Engineer: The target is the acetyltransferase YpeA from Anoxybacillus, and the binder is an 85-residue minibinder.

Target sequence: MNIRHATVDDAERLAALILQVESESDYLLFEAGERKLTPEQQRSHLEAITNEDNTTILLAETDEGELVGYLLARGGFARRNRHSVYIVIGLLAAFRGKGMGTMLLTELERWAREKGVRRLELTVVVDNAPAISLYKKMGFEQEGVKRHSLNINGRYVDEYYMAKLLS

Starting binder: GKSTEEVMYILIKELAETFPDDEDVKEVAKNPSKDPRVNVKRLAKIINDFEPEDQDEAYELIQRVSKKYGVNINLMFFDFLNFGR

Folding the sequences together gives this model.
């Protein structure tokens, strides 16, 4: 298992990975099939983040070279918040619970410290116990509750705001 | 250099010229928002409904306009599509 930063050459495989993860999870922003994501759209995104020092995409790759997970990291747009990075993690269902989330977050923190990032933040559906356990293990703390922020299968659900401060 | 708002209007015009039969693109071109983020939201939703080849052409154009004017409009599409921003 290897963690690396995505490059523009990853566009096709990353687009497919994101769509597959969205089709497998009830806890991400987009429902299965809600959006299209073409290789050219993903290439455009990867080119866009190349020029940003507080934004990256990390990929989890098997020893056989298959992409099985990603971490999107988007730094703040403004001078007052560019030290803060919002993250989203997605793993293929077959690869959950195998330490890949820990590996992604470990590399994220190393990159974040290198780039002068001082805060990592996320939201997570309160019912997503495995993800919450992972974030707590990695030193994230709950900062609040975002009430009824998503409608999942006809039910309004809460999310936790969670963050980790870096020194 | 051109502002983000000016480059957004250039992009909208070029999209309308590239997809002249698309009624939703034409509507954005007739009534663009002064807020580039509003225009990105509208265009991303429209482009999501395109056939794959047309989506590719649209995002190639967004990339070319962003590079030509040195304004990172493709990052604005990235933000909306991945984080709802």

Where does the binder sit?

Analyst: Along the target helix spanning Glu40 to Ile49, the preceding loop around Arg35 and Lys36, and strands bearing Leu72, Arg74, Tyr86 and Val88. All structures and effects on binding here are computed, not measured. Each mutant is made from and compared with the reference, the best design so far.

Engineer: Is Asp56His, in binder helix 4, tolerated without loss of affinity?

Analyst: No, predicted affinity falls. Asp56 hydrogen-bonds to target Thr38 and lies against Glu40. The mutant cannot be placed reliably, so loss of that bond is only a possible cause.

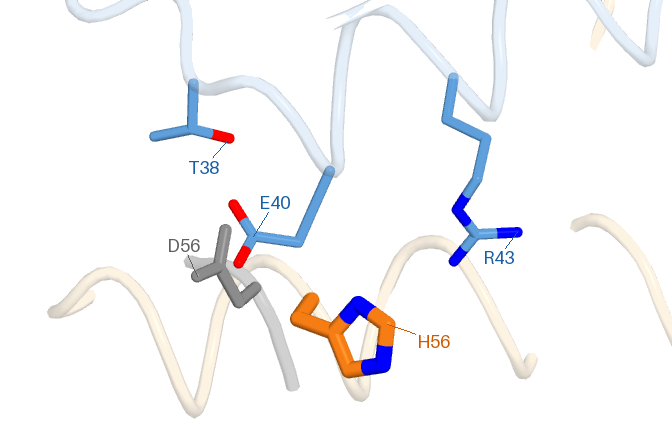
Asp56His, with the old side chain in gray, the new in orange, and target Thr38, Glu40 and Arg43 in blue. Here and below, any dashes link polar atoms that lie close in one sampled model; the text counts only contacts that most of the models share.

Engineer: How does Phe78Leu, in helix 5, compare with the reference?

Analyst: It is predicted to underperform. Phe78 rests against target His45, Ile49 and Ile57. Leucine's contacts are uncertain, but it may be too small to fill that largely hydrophobic patch.

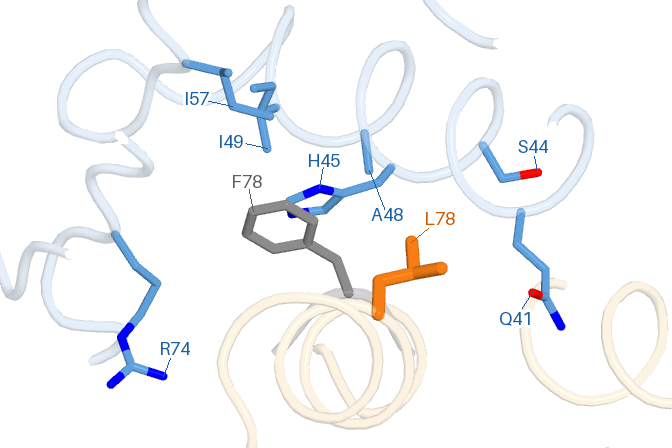
Phe78Leu near target His45, Ile49 and Ile57.

Engineer: What is the impact of Asp56Lys and Phe78Leu together?

Analyst: Negative, the prediction says. The residues serving target Thr38 and the Ile49 patch are both replaced, and no dependable pose emerges. Phe78Leu already hurts alone, so lysine's share is unclear.

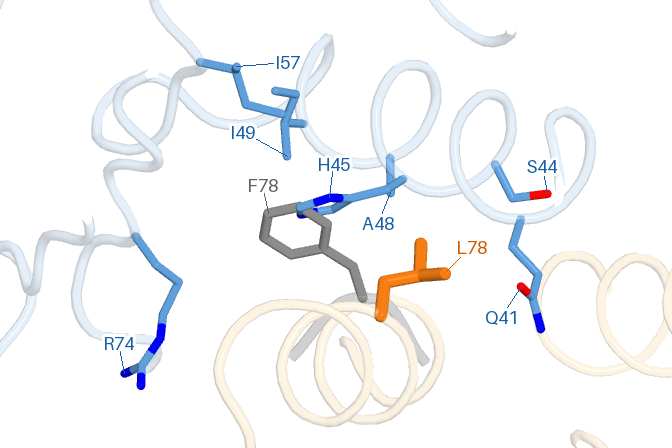
Phe78Leu in the double mutant, with target His45, Ile49 and Ile57.

Engineer: How does Leu75Ala, in helix 5, alter the interaction?

Analyst: The modelled interaction is diminished. Leu75 leans on target Ala48 and Glu52. The mutant's placement is unresolved, but alanine's methyl group probably cannot cover the same surface.

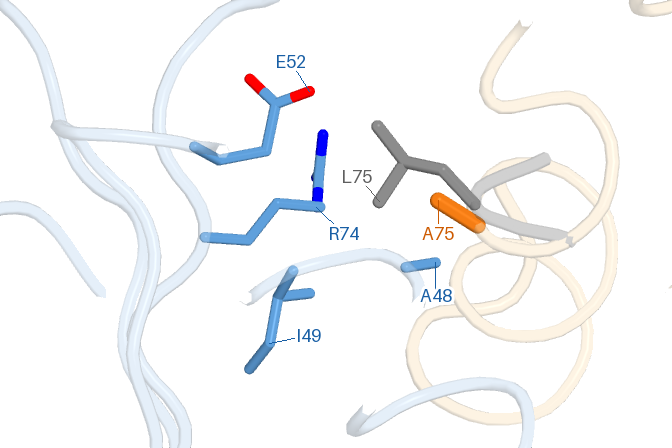
Leu75Ala beside target Ala48, Ile49, Glu52 and Arg74.

Engineer: Where does Phe83Gln, further along that helix, rank?

Analyst: Below the reference in predicted binding. Phe83 nestles among target Leu72, Arg74, Tyr86 and Val88. Glutamine gives no trustworthy pose, and a polar amide plausibly suits this strand surface less than an aromatic ring does.

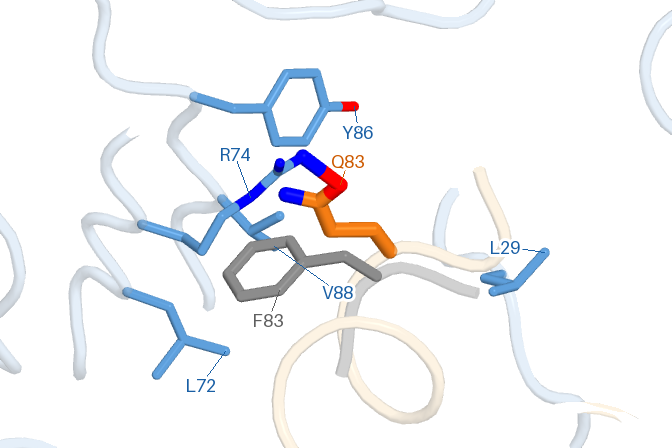
Phe83Gln with target Leu72, Arg74, Tyr86 and Val88.

Engineer: Is Asn74Val, in helix 5, tolerated?

Analyst: Yes, and predicted affinity even improves. Asparagine contacts target Ala48, whereas valine also reaches Ser44 and His45. A compact nonpolar group seems to fit this helix face better, although binder Gln63 loses its packing against target Glu47. This mutant becomes the reference.

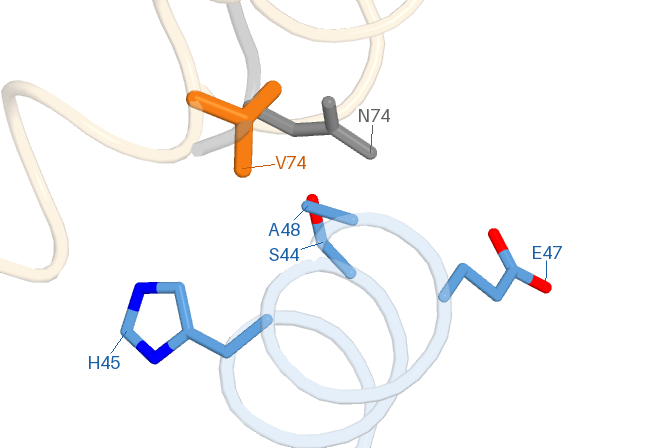
Asn74Val facing target Ser44, His45 and Ala48.

Engineer: How does Asn72Ile, in the loop before helix 5, compare?

Analyst: It is expected to underperform by a wide margin. In the reference, Asn72 only grazes target Ala48 and Glu52, and the mutant has no reliable placement. The contacts don't explain the drop; perhaps the loop needs a backbone shape that isoleucine resists.

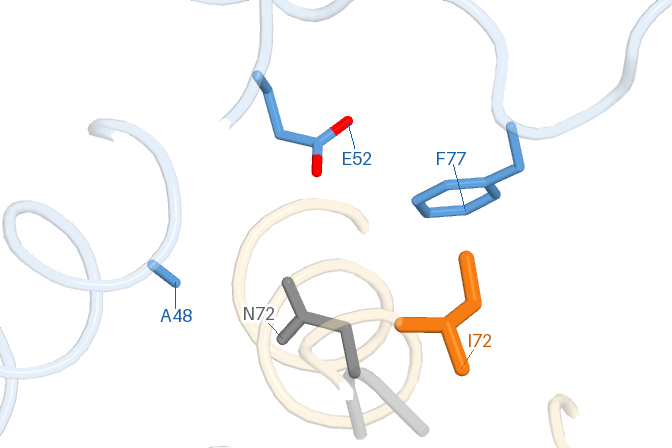
Asn72Ile near target Ala48, Glu52 and Phe77.

Engineer: How would you describe the impact of Ala44Ile, in helix 3?

Analyst: Strongly negative, as modelled. Binder Ala44 has no consistent target contact, and the mutant's pose is uncertain. The added bulk might disturb the binder's own fold.

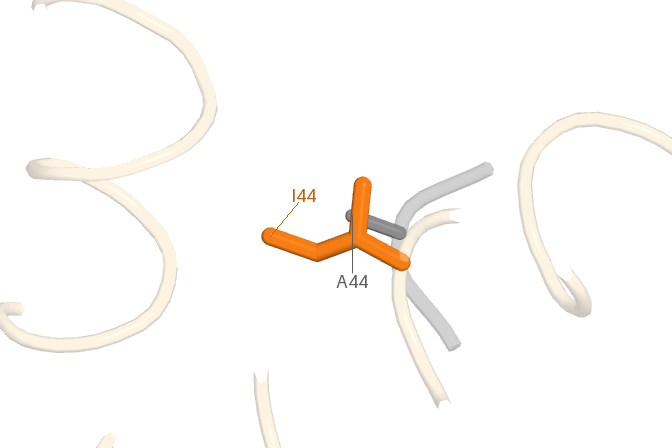
Ala44Ile, with no target residue close enough to be drawn.

Engineer: What does Asp56Asn do to the interaction?

Analyst: It leaves the predicted interaction essentially unaltered, so Asp56 stays. Asparagine keeps both the hydrogen bond to target Thr38 and the contact with Glu40. Set beside histidine and lysine, this suggests that a short hydrogen-bonding group matters more here than negative charge.

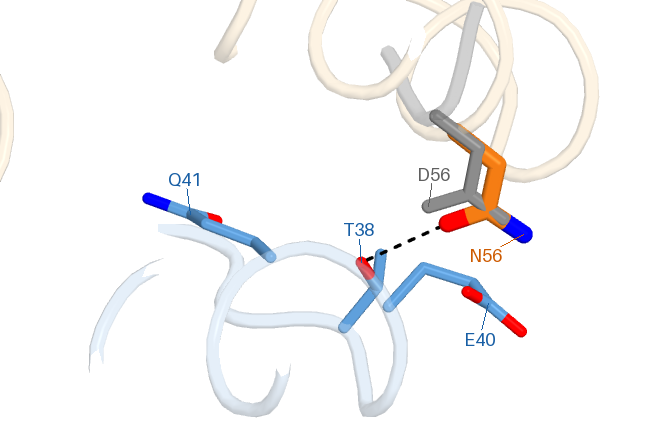
Asp56Asn beside target Thr38, Glu40 and Gln41.

Engineer: How should Glu51Trp with Asn82Tyr be ranked?

Analyst: Far below the reference, by prediction. Glu51, in a binder loop, just brushes target Lys36, while Asn82 in helix 5 hydrogen-bonds to target Arg35 and touches Leu72. No convincing pose results. Either large ring could crowd the interface, and their effects cannot be separated.

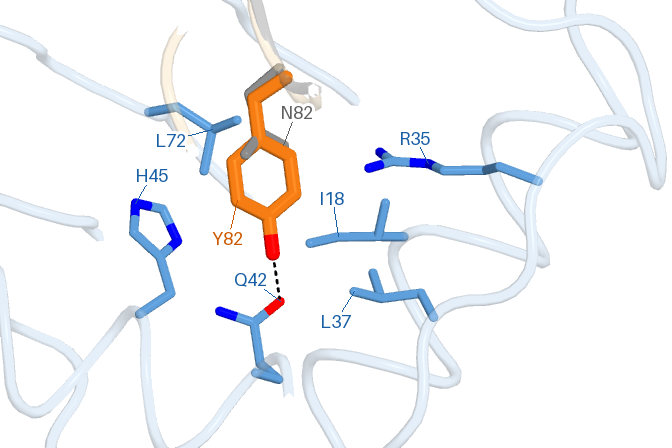
Asn82Tyr with target Arg35, Leu37, His45 and Leu72.

Engineer: Are Glu60Arg in helix 4 and Phe80Val in helix 5 tolerated together?

Analyst: Yes, and computed affinity improves greatly. Glu60 puts a negative charge near target Glu40, while arginine brings a positive side chain against it. Position 80 only skims target Leu29 either way, and binder Leu75 gains contact with target Ile49. Relief of repulsion is a plausible reason, though neither replacement appears alone. Both enter the reference.

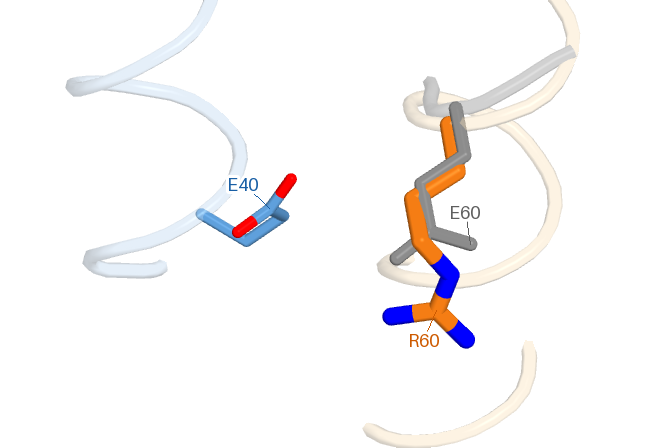
Glu60Arg next to target Glu40.

Engineer: How does Gln63Thr, in helix 4, compare?

Analyst: It probably matches the reference in modelled binding. A hydrogen bond to target Glu47 gives way to one with Ser44, and binder Asn72 gains a bond to the target's Ala48 backbone. The trade looks even, and Gln63 stays.

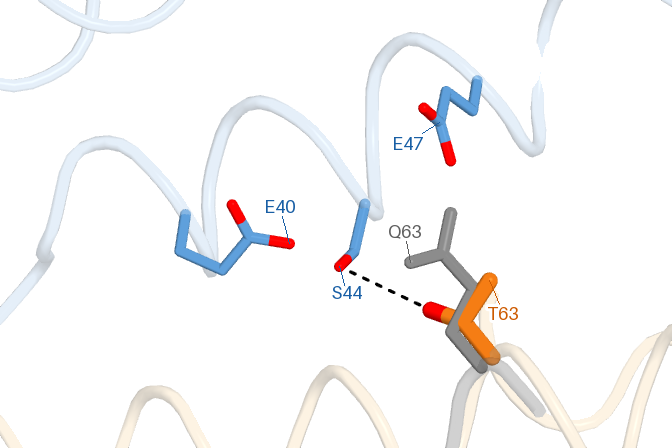
Gln63Thr near target Glu40, Ser44 and Glu47.

Engineer: And the impact of Lys67Gln, in the same helix?

Analyst: Negligible, according to the prediction. Lysine scarcely reaches target Glu47 and glutamine makes no lasting contact, so little seems at stake. Elsewhere, binder Phe83 picks up target Ile87, while binder Phe78 loses target Ile49. Lys67 stays.

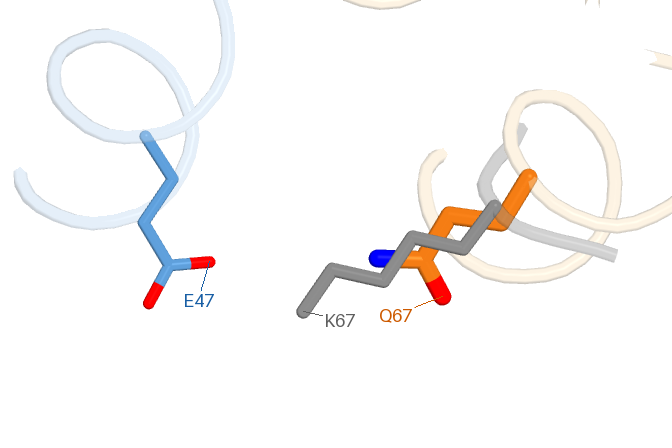
Lys67Gln with target Glu47.

Engineer: How does Gln55Ile, also in helix 4, alter the interaction?

Analyst: The predicted interaction is greatly enhanced. Glutamine hardly meets target Lys36, Thr38 and Gln41, whereas isoleucine settles against them, presumably using the nonpolar portions of these polar residues. Binder Tyr59 also gains packing and a hydrogen bond with target His45. That apparently outweighs some lost packing by binder Leu75 and Phe78, and binder Asp56 nearing the like charge of target Glu40. This is the new reference.

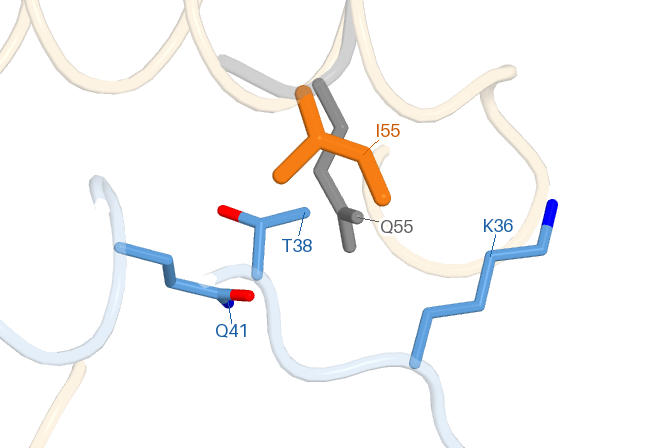
Gln55Ile beside target Lys36, Thr38 and Gln41.

Engineer: Where does Asn82Gly rank?

Analyst: Far below the reference in computed binding. The contact with target Leu72 disappears, and glycine merely grazes Leu29, Phe30 and Arg35. The binder shifts, making some new contacts, but its Asn48 lets go of target Glu34 and Arg35, and its Ile55 leaves target Thr38. Glycine may both leave a gap and loosen helix 5.

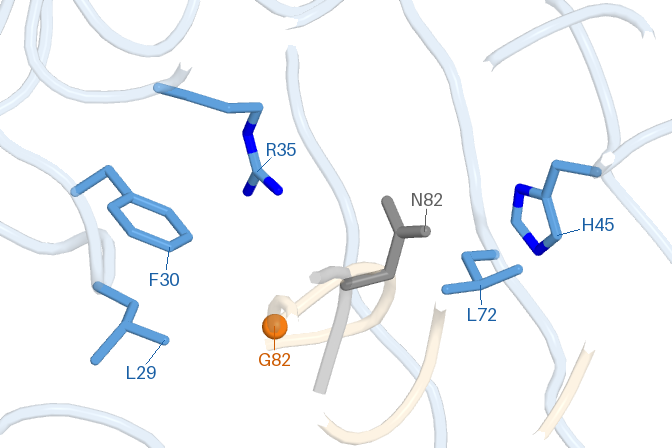
Asn82Gly among target Leu29, Phe30, Arg35 and Leu72.

Engineer: Is Tyr59Glu in helix 4, with Asp79Trp in helix 5, tolerated?

Analyst: No, predicted affinity drops. Glu59 hydrogen-bonds to target Ser44, but gives up tyrosine's hold on His45 and lies against acidic Glu40. Trp79 trades a salt bridge with target Arg74 for packing against Arg74 and Phe77. Binder Arg60 also loses a salt bridge with target Glu40. Poorer charge pairing may be responsible, though neither replacement can be singled out.

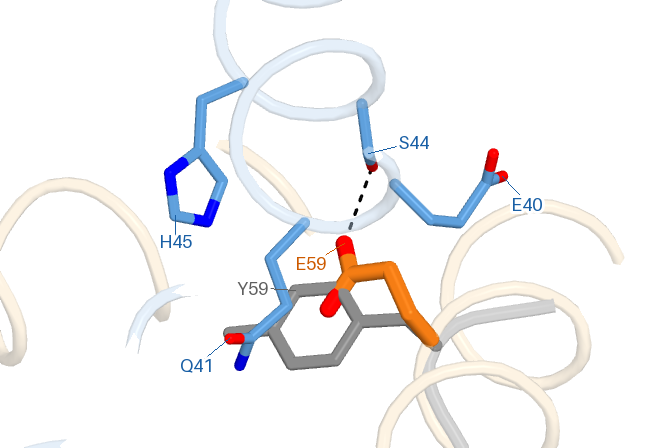
Tyr59Glu facing target Glu40, Gln41, Ser44 and His45.

Engineer: How does Val74Asn compare with the reference?

Analyst: It is predicted to underperform heavily. Asparagine keeps contact with target Ala48 and hydrogen-bonds to the Ser44 backbone, but lacks valine's packing against Ser44 and His45. Binder Tyr59 loses target His45 too, although binder Leu81 gains it. As with Asn74Val, nonpolar packing seems worth more here than a polar group.

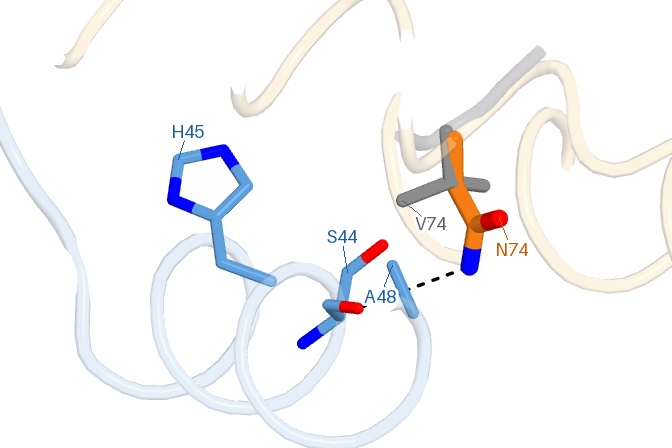
Val74Asn beside target Ser44, His45 and Ala48.

Engineer: Which design is best overall?

Analyst: The one carrying Gln55Ile, Glu60Arg, Asn74Val and Phe80Val. Its predicted binding ranks far above the starting binder's, and its interface is modelled with confidence.

Final binder: GKSTEEVMYILIKELAETFPDDEDVKEVAKNPSKDPRVNVKRLAKIINDFEPEDIDEAYRLIQRVSKKYGVNIVLMFFDVLNFGR

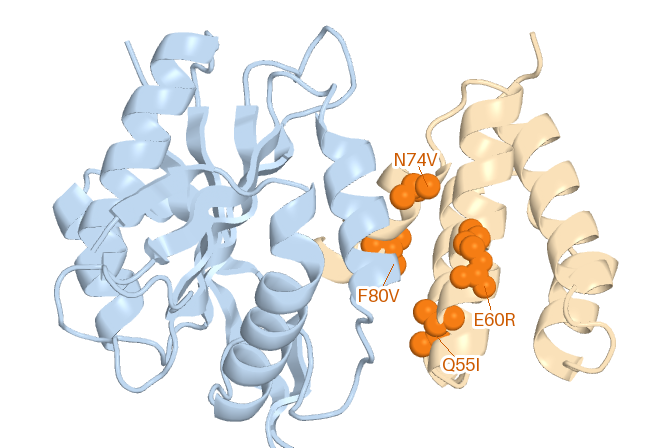
The whole final complex, with the target in pale blue, the binder in pale orange and the side chains that differ from the start as orange spheres.

Engineer: What does this target want from a binder?

Analyst: The predictions favor a hydrophobic face on binder helix 5: Val74 against target Ser44, His45 and Ala48, a leucine-sized residue at 75, and aromatic rings at 78 and 83 for the target's Ile49 patch and strands. They also favor keeping binder Asn82 against target Leu72 and, less certainly, Asp79 paired with target Arg74.

On helix 4, they favor nonpolar Ile55 against target Lys36, Thr38 and Gln41, and aspartate or asparagine at 56 for target Thr38. Tyr59 at target His45 and Arg60 at target Glu40 look useful, though the evidence comes from paired replacements. Binder Asn48 and the Phe50 backbone hold the target loop through hydrogen bonds, while positions 63 and 67 allow some latitude.

They disfavor shrinking the hydrophobic anchors or making them polar, histidine at binder position 56, glycine at 82, isoleucine at 44 or 72, and probably additional acidic residues facing target Glu40.